The target is IPV69_06990, a bacterial nucleoid-associated protein. Its binding site is a helical face with an adjoining strand and loop, and the binder is a nanobody of 113 residues.

Target sequence: MPAMLAKARELQEKMKTMQEELVRRTVTAEAGGGMVEATCNGKMELVKLRIDKSKVDPNDTELIEDLTVAAVHAAQVKAANMAKAEMERIAGSLGLPPGVLPGM

Starting nanobody: QVQLVESGGGLVQPGRSLRLSCAASGYTFDYVEMAWYRQAPGKQRELVASIFSSGRIYYADSVKGRFTISRDNGKNTVYLQMNSLKPEDTAVYYCNVEYSGYWGQGTQVTVSS

Modelled complex:
């Protein structure tokens, strides 16, 4: 098999493995200076939410709702960036230019 | 990538006013949330004011009636108007935009006699 074709197959296999492993990796983000904390996996799925009742009034449900949206959004951005960085690492390990990989 | 530049801080006497600015740049489709935080030396960062994606505006109890958050859509800039400043407002002030992974460098506000 030509060396370039072998590289393409290796890239495809590494990408598949990486996609399967992203579910187990997590990132955490916060809103309101720690009032709400959200944890997403590498597929941008929310896996944990923590509300710190020492920092936020538990009866202020509108604030909690707004902070939750903010924290989840931030965690999703971090997850997307983590997945992008991993794809670029794989491409770099195979000598490929940045941005040659398909997006998630 | 979003970049944030805070400005407008300084040293002022109690009772005076300052207006902080946060200029955002980079590719974004929508600024649905903007927030101002502050951090005094040796203390945790705290939320001061926010315009949430819902459109609601929030102020911490310690600044209600004195601070006003606003946005200039034409300049992609968020402001914090700080009136009746107190020594307790002394802190580094940070802005934060939607996708909250991005923080500016902060601007120092010092309120002292």
């Amino acid at each position: 098999m030509p060396a370039m074709l072998a590289k393409a197959r290796e890239l495809q296999e590494k990408m598949k493995t990486m996609q399967e492993e992203l579910v187990r990796r997590t990132v955490t983000a916060e809103a309101g200076g720690g009032m709400v904390e959200a944890t997403c996996n590498g597929k941008m799925e929310l896996v944990k939410l923590r509300i710190d009742k020492s920092k936020v009034d538990p009866n202020d449900t509108e604030l909690i709702e707004d902070l939750t949206v903010a924290a989840v959004h931030a965690a999703q951005v971090k997850a997307a960036n983590m997945a992008k960085a991993e794809m670029e690492r794989i491409a770099g390990s195979l000598g490929l230019p940045p941005g040659v990989l398909p997006g998630m | 990538q979003v970049q944030l530049v805070e400005s407008g801080g300084g040293l002022v006497q109690p009772g005076r006013s300052l207006r902080l600015s946060c200029a955002a740049s980079g590719y974004t489709f929508d600024y649905v949330e903007m927030a101002w935080y502050r951090q005094a030396p040796g203390k945790q960062r705290e939320l001061v004011a926010s315009i949430f994606s819902s459109g609601r505006i929030y102020y911490a109890d310690s600044v209600k009636g004195r601070f006003t958050i606003s946005r200039d859509n034409g300049k992609n800039t968020v402001y914090l108007q700080m009136n009746s400043l107190k020594p307790e407002d002394t802190a580094v002030y940070y802005c934060n935009v939607e996708y909250s992974g991005y923080w500016g460098q902060g601007t120092q506000v010092t309120v002292s006699s």

All structures and binding effects here are computed, and would take experiments to confirm. Numbering runs sequentially along each chain, not by an antibody scheme.

At the start, the nanobody's CDR2 sits on the helix. Phe52 packs against target Leu63, Asp66 and Leu67, Ser54 and Arg56 make polar contacts with Asp66, and Tyr58 touches Leu63. In CDR3, Glu98 and Tyr99 meet target His73, while framework Tyr37 and Leu47 rest on the target's loop at Gly32. Each round alters the current lead, initially this design, and is judged against it.

Against the target, p.Phe52Glu with p.Tyr58Thr makes for a worse predicted binder. Both CDR2 rings had rested on target Leu63, and the variant cannot be placed reliably. A carboxylate should be unwelcome between the target's leucines and acidic Asp66, though either swap could be responsible.

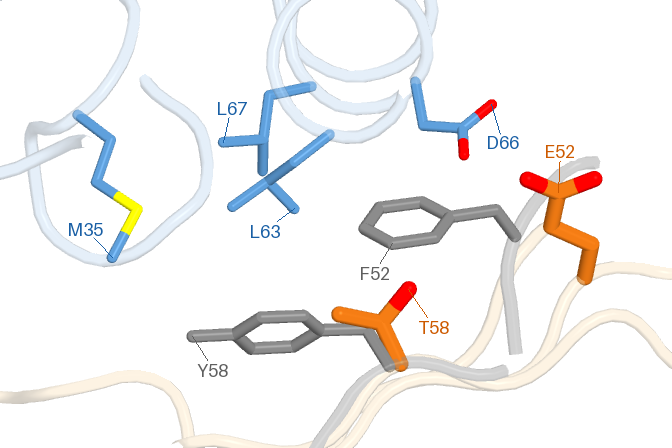
The p.Phe52Glu and p.Tyr58Thr variant is overlaid on the earlier pose near target Met35, Leu63, Asp66 and Leu67, with old side chains gray, new ones orange and target residues blue. Here and below, any dashes link polar atoms that lie close in one sampled model; the text counts only contacts that most of the models share.

Due to p.Arg56Tyr and p.Tyr102Thr, the modelled interaction is undermined. Arg56 had formed a salt bridge with target Asp66, whereas Tyr102 in CDR3 only grazed target Asn81. The variant's pose is uncertain, but losing the positive charge seems the likelier cause.

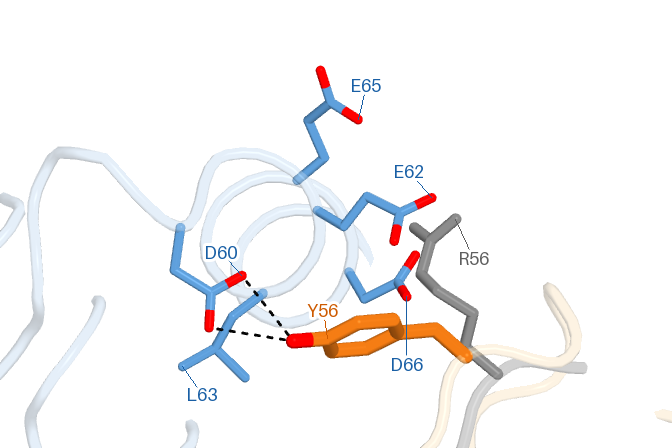
The p.Arg56Tyr swap is shown with target Asp60, Glu62, Leu63, Glu65 and Asp66.

With p.Phe52Trp installed, the nanobody is expected to prove an inferior binder. No dependable pose emerges. Tryptophan is also aromatic, so its extra bulk may be what fits poorly against target Leu63, Asp66 and Leu67.

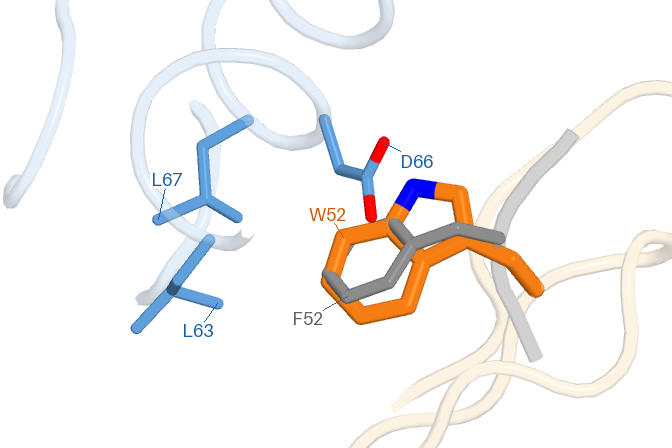
The p.Phe52Trp swap appears beside target Leu63, Asp66 and Leu67.

As a variant of the current lead, p.Tyr99Ser is predicted to be a far stronger binder. Tyrosine lay on target His73 and Val77, but the pose now shifts and serine hydrogen-bonds to the backbone of target Glu30. The nanobody's Val32, in CDR1, gains packing on target Val69, Ala70 and His73, while its Glu33 leaves Ala70 and its Tyr37 leaves Gly32. Removing the ring apparently lets the whole binder settle differently. This becomes the current lead.

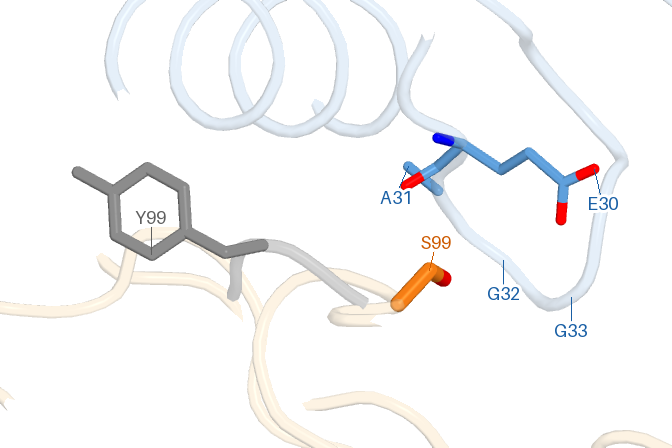
For p.Tyr99Ser, the old binder is overlaid on the new pose near target Glu30, Ala31, Gly32 and Gly33.

Against the target, p.Phe52Asn makes for a far worse binder in the prediction. The model finds no convincing placement. A small polar amide is presumably a poor substitute for a ring covering target Leu63 and Leu67.

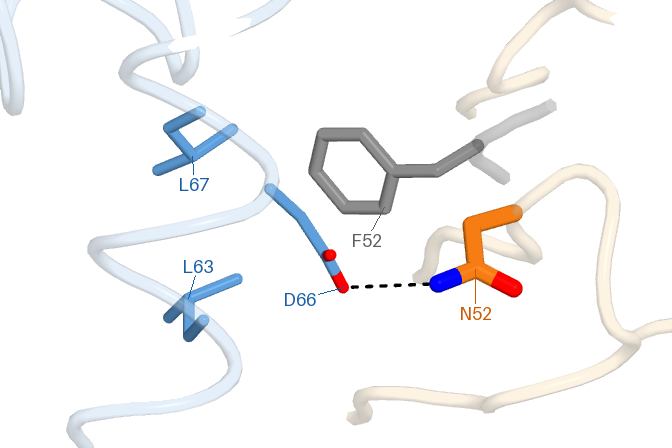
The p.Phe52Asn swap is drawn with target Leu63, Asp66 and Leu67.

Due to p.Phe52Ile and p.Arg56Tyr, the computed interaction is severely undermined. Again the pose is unresolved. Isoleucine is hydrophobic but lacks the flat face that lay on the target's leucines, and tyrosine cannot reproduce Arg56's salt bridge to target Asp66. Both losses may matter.

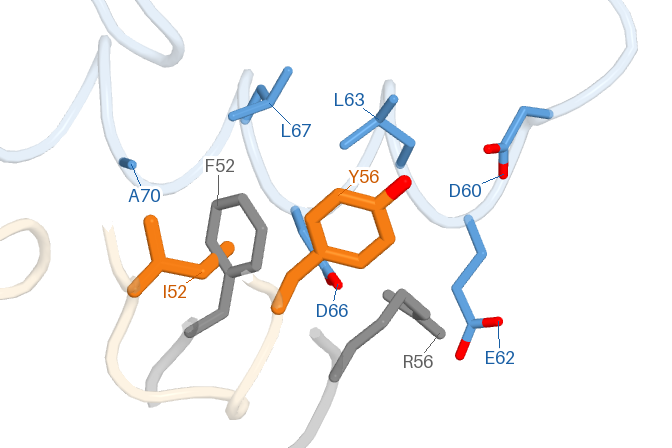
The p.Arg56Tyr and p.Phe52Ile swaps are shown among target Asp60, Glu62, Leu63, Asp66, Leu67 and Ala70.

With p.Tyr58Leu and p.Ser99His installed, the nanobody is predicted to be a roughly equivalent binder. Leu58 keeps tyrosine's contact with target Met35 but not Leu63, and His99 gives up serine's bond to target Glu30 without finding a stable partner. New contacts elsewhere, including a salt bridge from Arg56 to target Asp60, may compensate. The current lead stays.

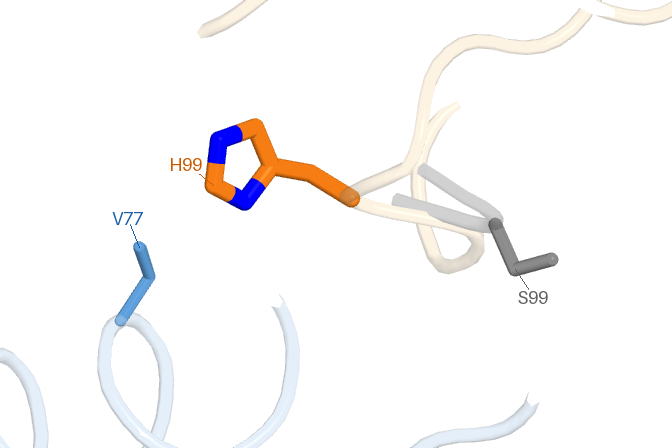
For p.Ser99His, the old binder is overlaid on the new pose beside target Val77.

As a variant of the current lead, p.Ser100Asp with p.Gly101Leu is a stronger binder in the model. Neither CDR3 position had a lasting contact before. Asp100 now forms a salt bridge with target Lys78 and bonds to the backbone of target Glu30, while Leu101 packs on target Ala74, Val77 and Lys78. Complementary charge and added hydrophobic cover plausibly both help, although the nanobody's Glu33 loses contacts. Both swaps are carried forward.

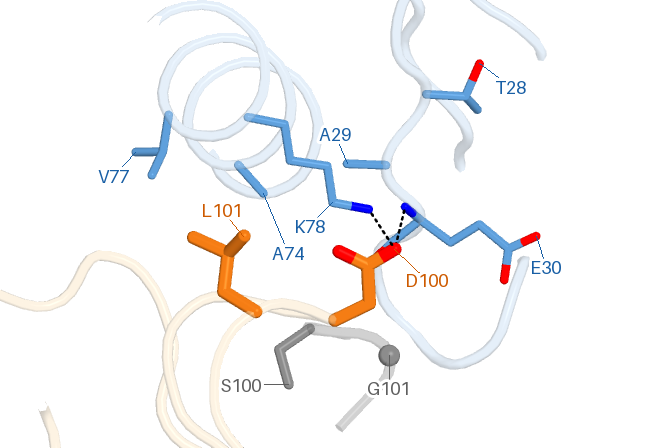
The p.Ser100Asp and p.Gly101Leu swaps appear with target Thr28, Ala29, Glu30, Ala74, Val77 and Lys78.

Against the target, p.Phe52Arg with p.Glu98Asp makes for a much worse predicted binder. Of phenylalanine's partners, arginine retains only target Leu63. The shorter Asp98 loses glutamate's hydrogen bond to target His73, and Ser54 loses its bond to target Asp66, so the damage appears to span CDR2 and CDR3.

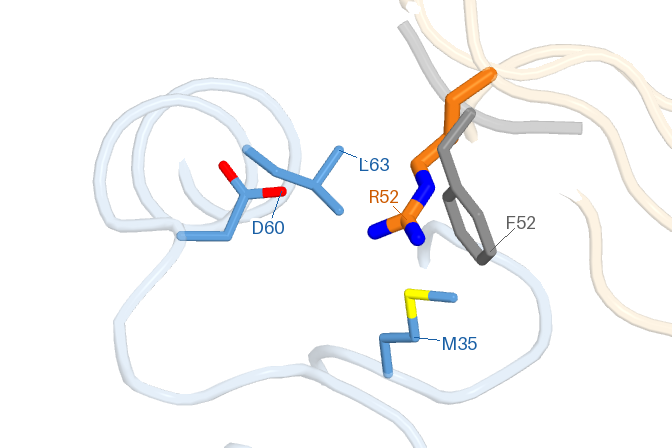
For p.Phe52Arg, the old binder is overlaid on the new pose near target Met35, Asp60 and Leu63.

Due to p.Val32Pro and p.Tyr58Trp, the predicted interaction is reinforced. Proline keeps valine's packing on target Val69, Ala70 and His73, and Trp58 touches target Met35 but no longer Leu63. The nanobody's Glu33 and Ser99 regain backbone hydrogen bonds to target Gly32 and Glu30, respectively. Proline may stiffen CDR1, but the contacts do not show which swap helps. The pair joins the current lead.

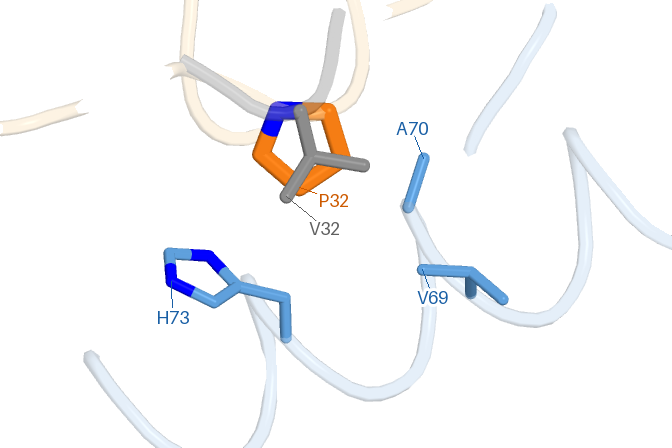
The p.Val32Pro swap is shown against target Val69, Ala70 and His73.

With p.Pro32Thr and p.Phe52Trp installed, the nanobody is expected to be a greatly inferior binder. Thr32 loses proline's hold on the helix, and Trp52 touches target Asp66 but neither leucine. Trp58 also leaves target Met35. Shedding this much hydrophobic packing probably explains the drop.

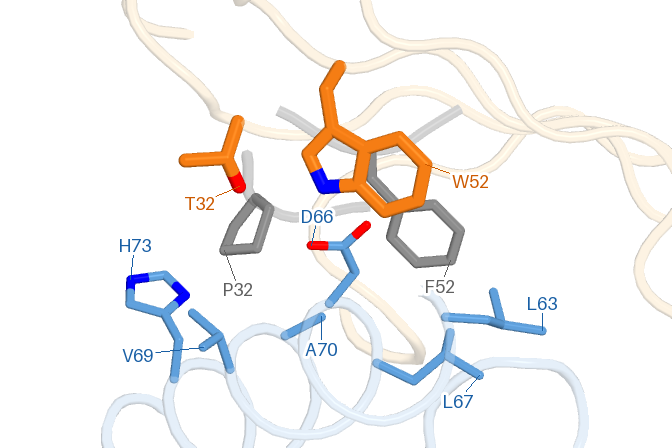
The p.Phe52Trp and p.Pro32Thr swaps are drawn with target Leu63, Asp66, Leu67, Val69, Ala70 and His73.

As a variant of the current lead, p.Glu33Ala with p.Leu101Phe is computed to be a weaker binder. Alanine in CDR1 forfeits the hydrogen bond to target Gly32. Phe101 adds target Ala74 to leucine's partners, Val77 and Lys78, but the pose shifts, Glu98 loses its bond to target His73, and Asp100 nears the like charge of target Glu30. Those costs seem to outweigh the extra packing.

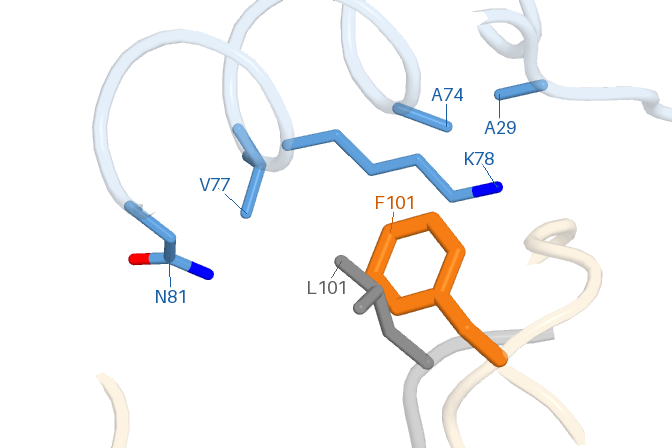
The p.Leu101Phe swap appears with target Ala29, Ala74, Val77, Lys78 and Asn81.

Against the target, p.Arg56Tyr with p.Leu101Val makes for a worse modelled binder. Tyr56 hydrogen-bonds to target Asp60 but gives up arginine's salt bridges to Glu62 and Asp66. The shorter Val101 keeps target Lys78 and loses Val77. Either loss could account for the result.

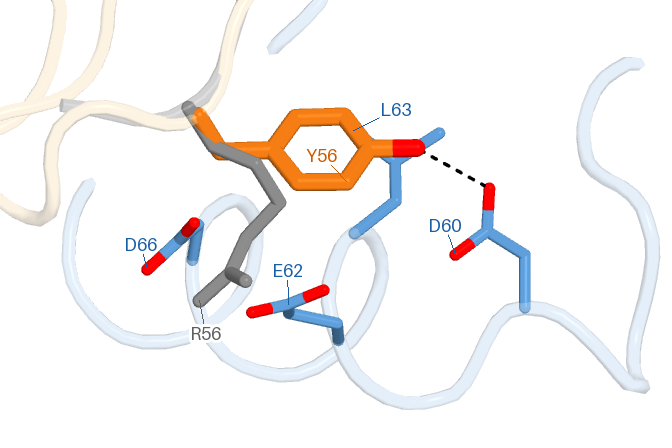
The p.Arg56Tyr swap is shown beside target Asp60, Glu62, Leu63 and Asp66.

With p.Ser54Arg, the predicted interaction is essentially undisturbed. Serine's hydrogen bond to target Asp66 gives way to salt bridges with Glu65 and Asp66. The cost of desolvating and ordering a long, charged side chain may cancel the gain. Ser54 is retained.

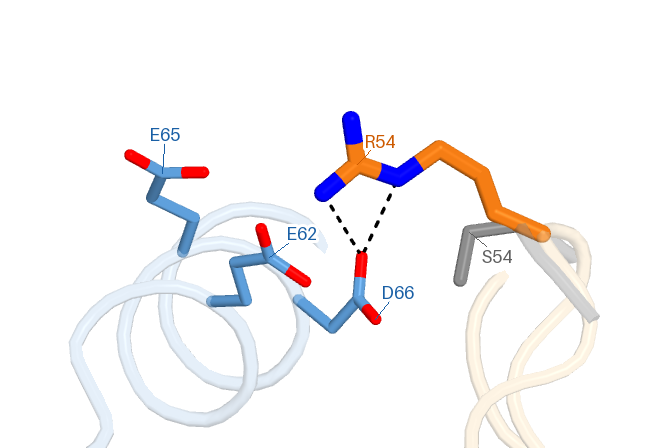
The p.Ser54Arg swap is drawn near target Glu62, Glu65 and Asp66.

With p.Ser99Tyr installed, the nanobody should prove an inferior binder, by the model's estimate. The restored tyrosine touches target Glu30 but loses serine's hydrogen bond to its backbone and the packing on Ala29. This agrees with the earlier swap in the opposite direction, and suggests that tyrosine fits poorly here.

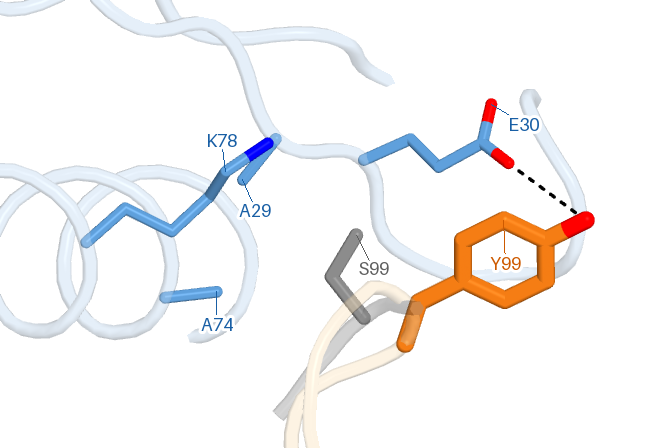
The p.Ser99Tyr swap appears among target Ala29, Glu30, Ala74 and Lys78.

As a variant of the current lead, p.Glu98His is predicted to bind more weakly. Histidine only brushes target His73, Ala74 and Val77, losing glutamate's hydrogen bond to His73. Ser99's bond to target Glu30 also goes, so Glu98 may help position its CDR3 neighbor.

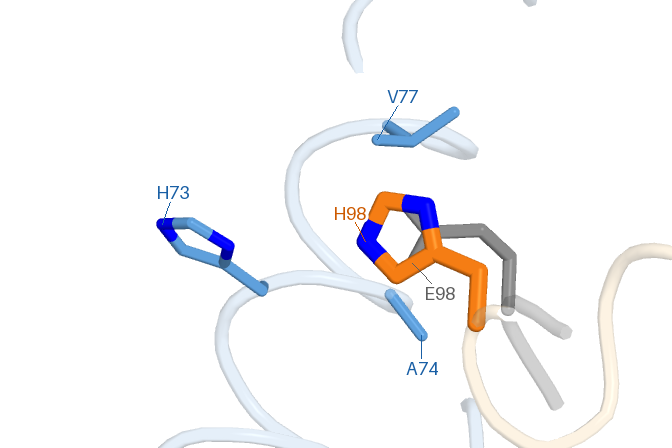
The p.Glu98His swap is shown with target His73, Ala74 and Val77.

The best design carries p.Val32Pro, p.Tyr58Trp, p.Tyr99Ser, p.Ser100Asp and p.Gly101Leu. It is predicted to bind far better than the starting nanobody, with a confidently modelled interface.

Its sequence is: QVQLVESGGGLVQPGRSLRLSCAASGYTFDYPEMAWYRQAPGKQRELVASIFSSGRIWYADSVKGRFTISRDNGKNTVYLQMNSLKPEDTAVYYCNVESDLYWGQGTQVTVSS

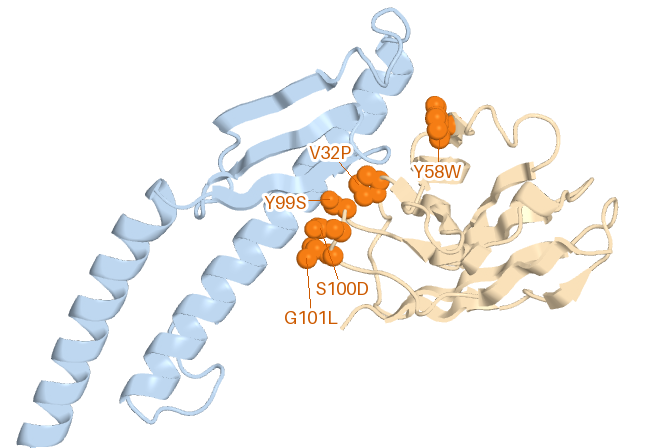
The final complex has the target in pale blue, the nanobody in pale orange and the side chains that differ from the start as orange spheres.

For this target, the predictions favor well-fitted hydrophobic packing along the helix, flanked by complementary charges. In CDR2, that means Phe52 on target Leu63 and Leu67, and Arg56 facing acidic Glu62 and Asp66. Position 54 accepts serine or arginine, and position 58 offers a hydrophobic surface to target Met35. In CDR1, proline or valine at 32 covers target Val69, Ala70 and His73, while Glu33 bonds to the target's loop. In CDR3, the favored set is Glu98 for target His73, a small Ser99 beside the strand, Asp100 for target Lys78 and Leu101 on target Val77.

The predictions argue against replacing Phe52, even with another aromatic, and against tyrosine at 99 or histidine at 98. Removing Arg56 or Glu33, putting threonine at 32, shortening Glu98 and resizing Leu101 also look unfavorable, though these were tested only alongside other swaps.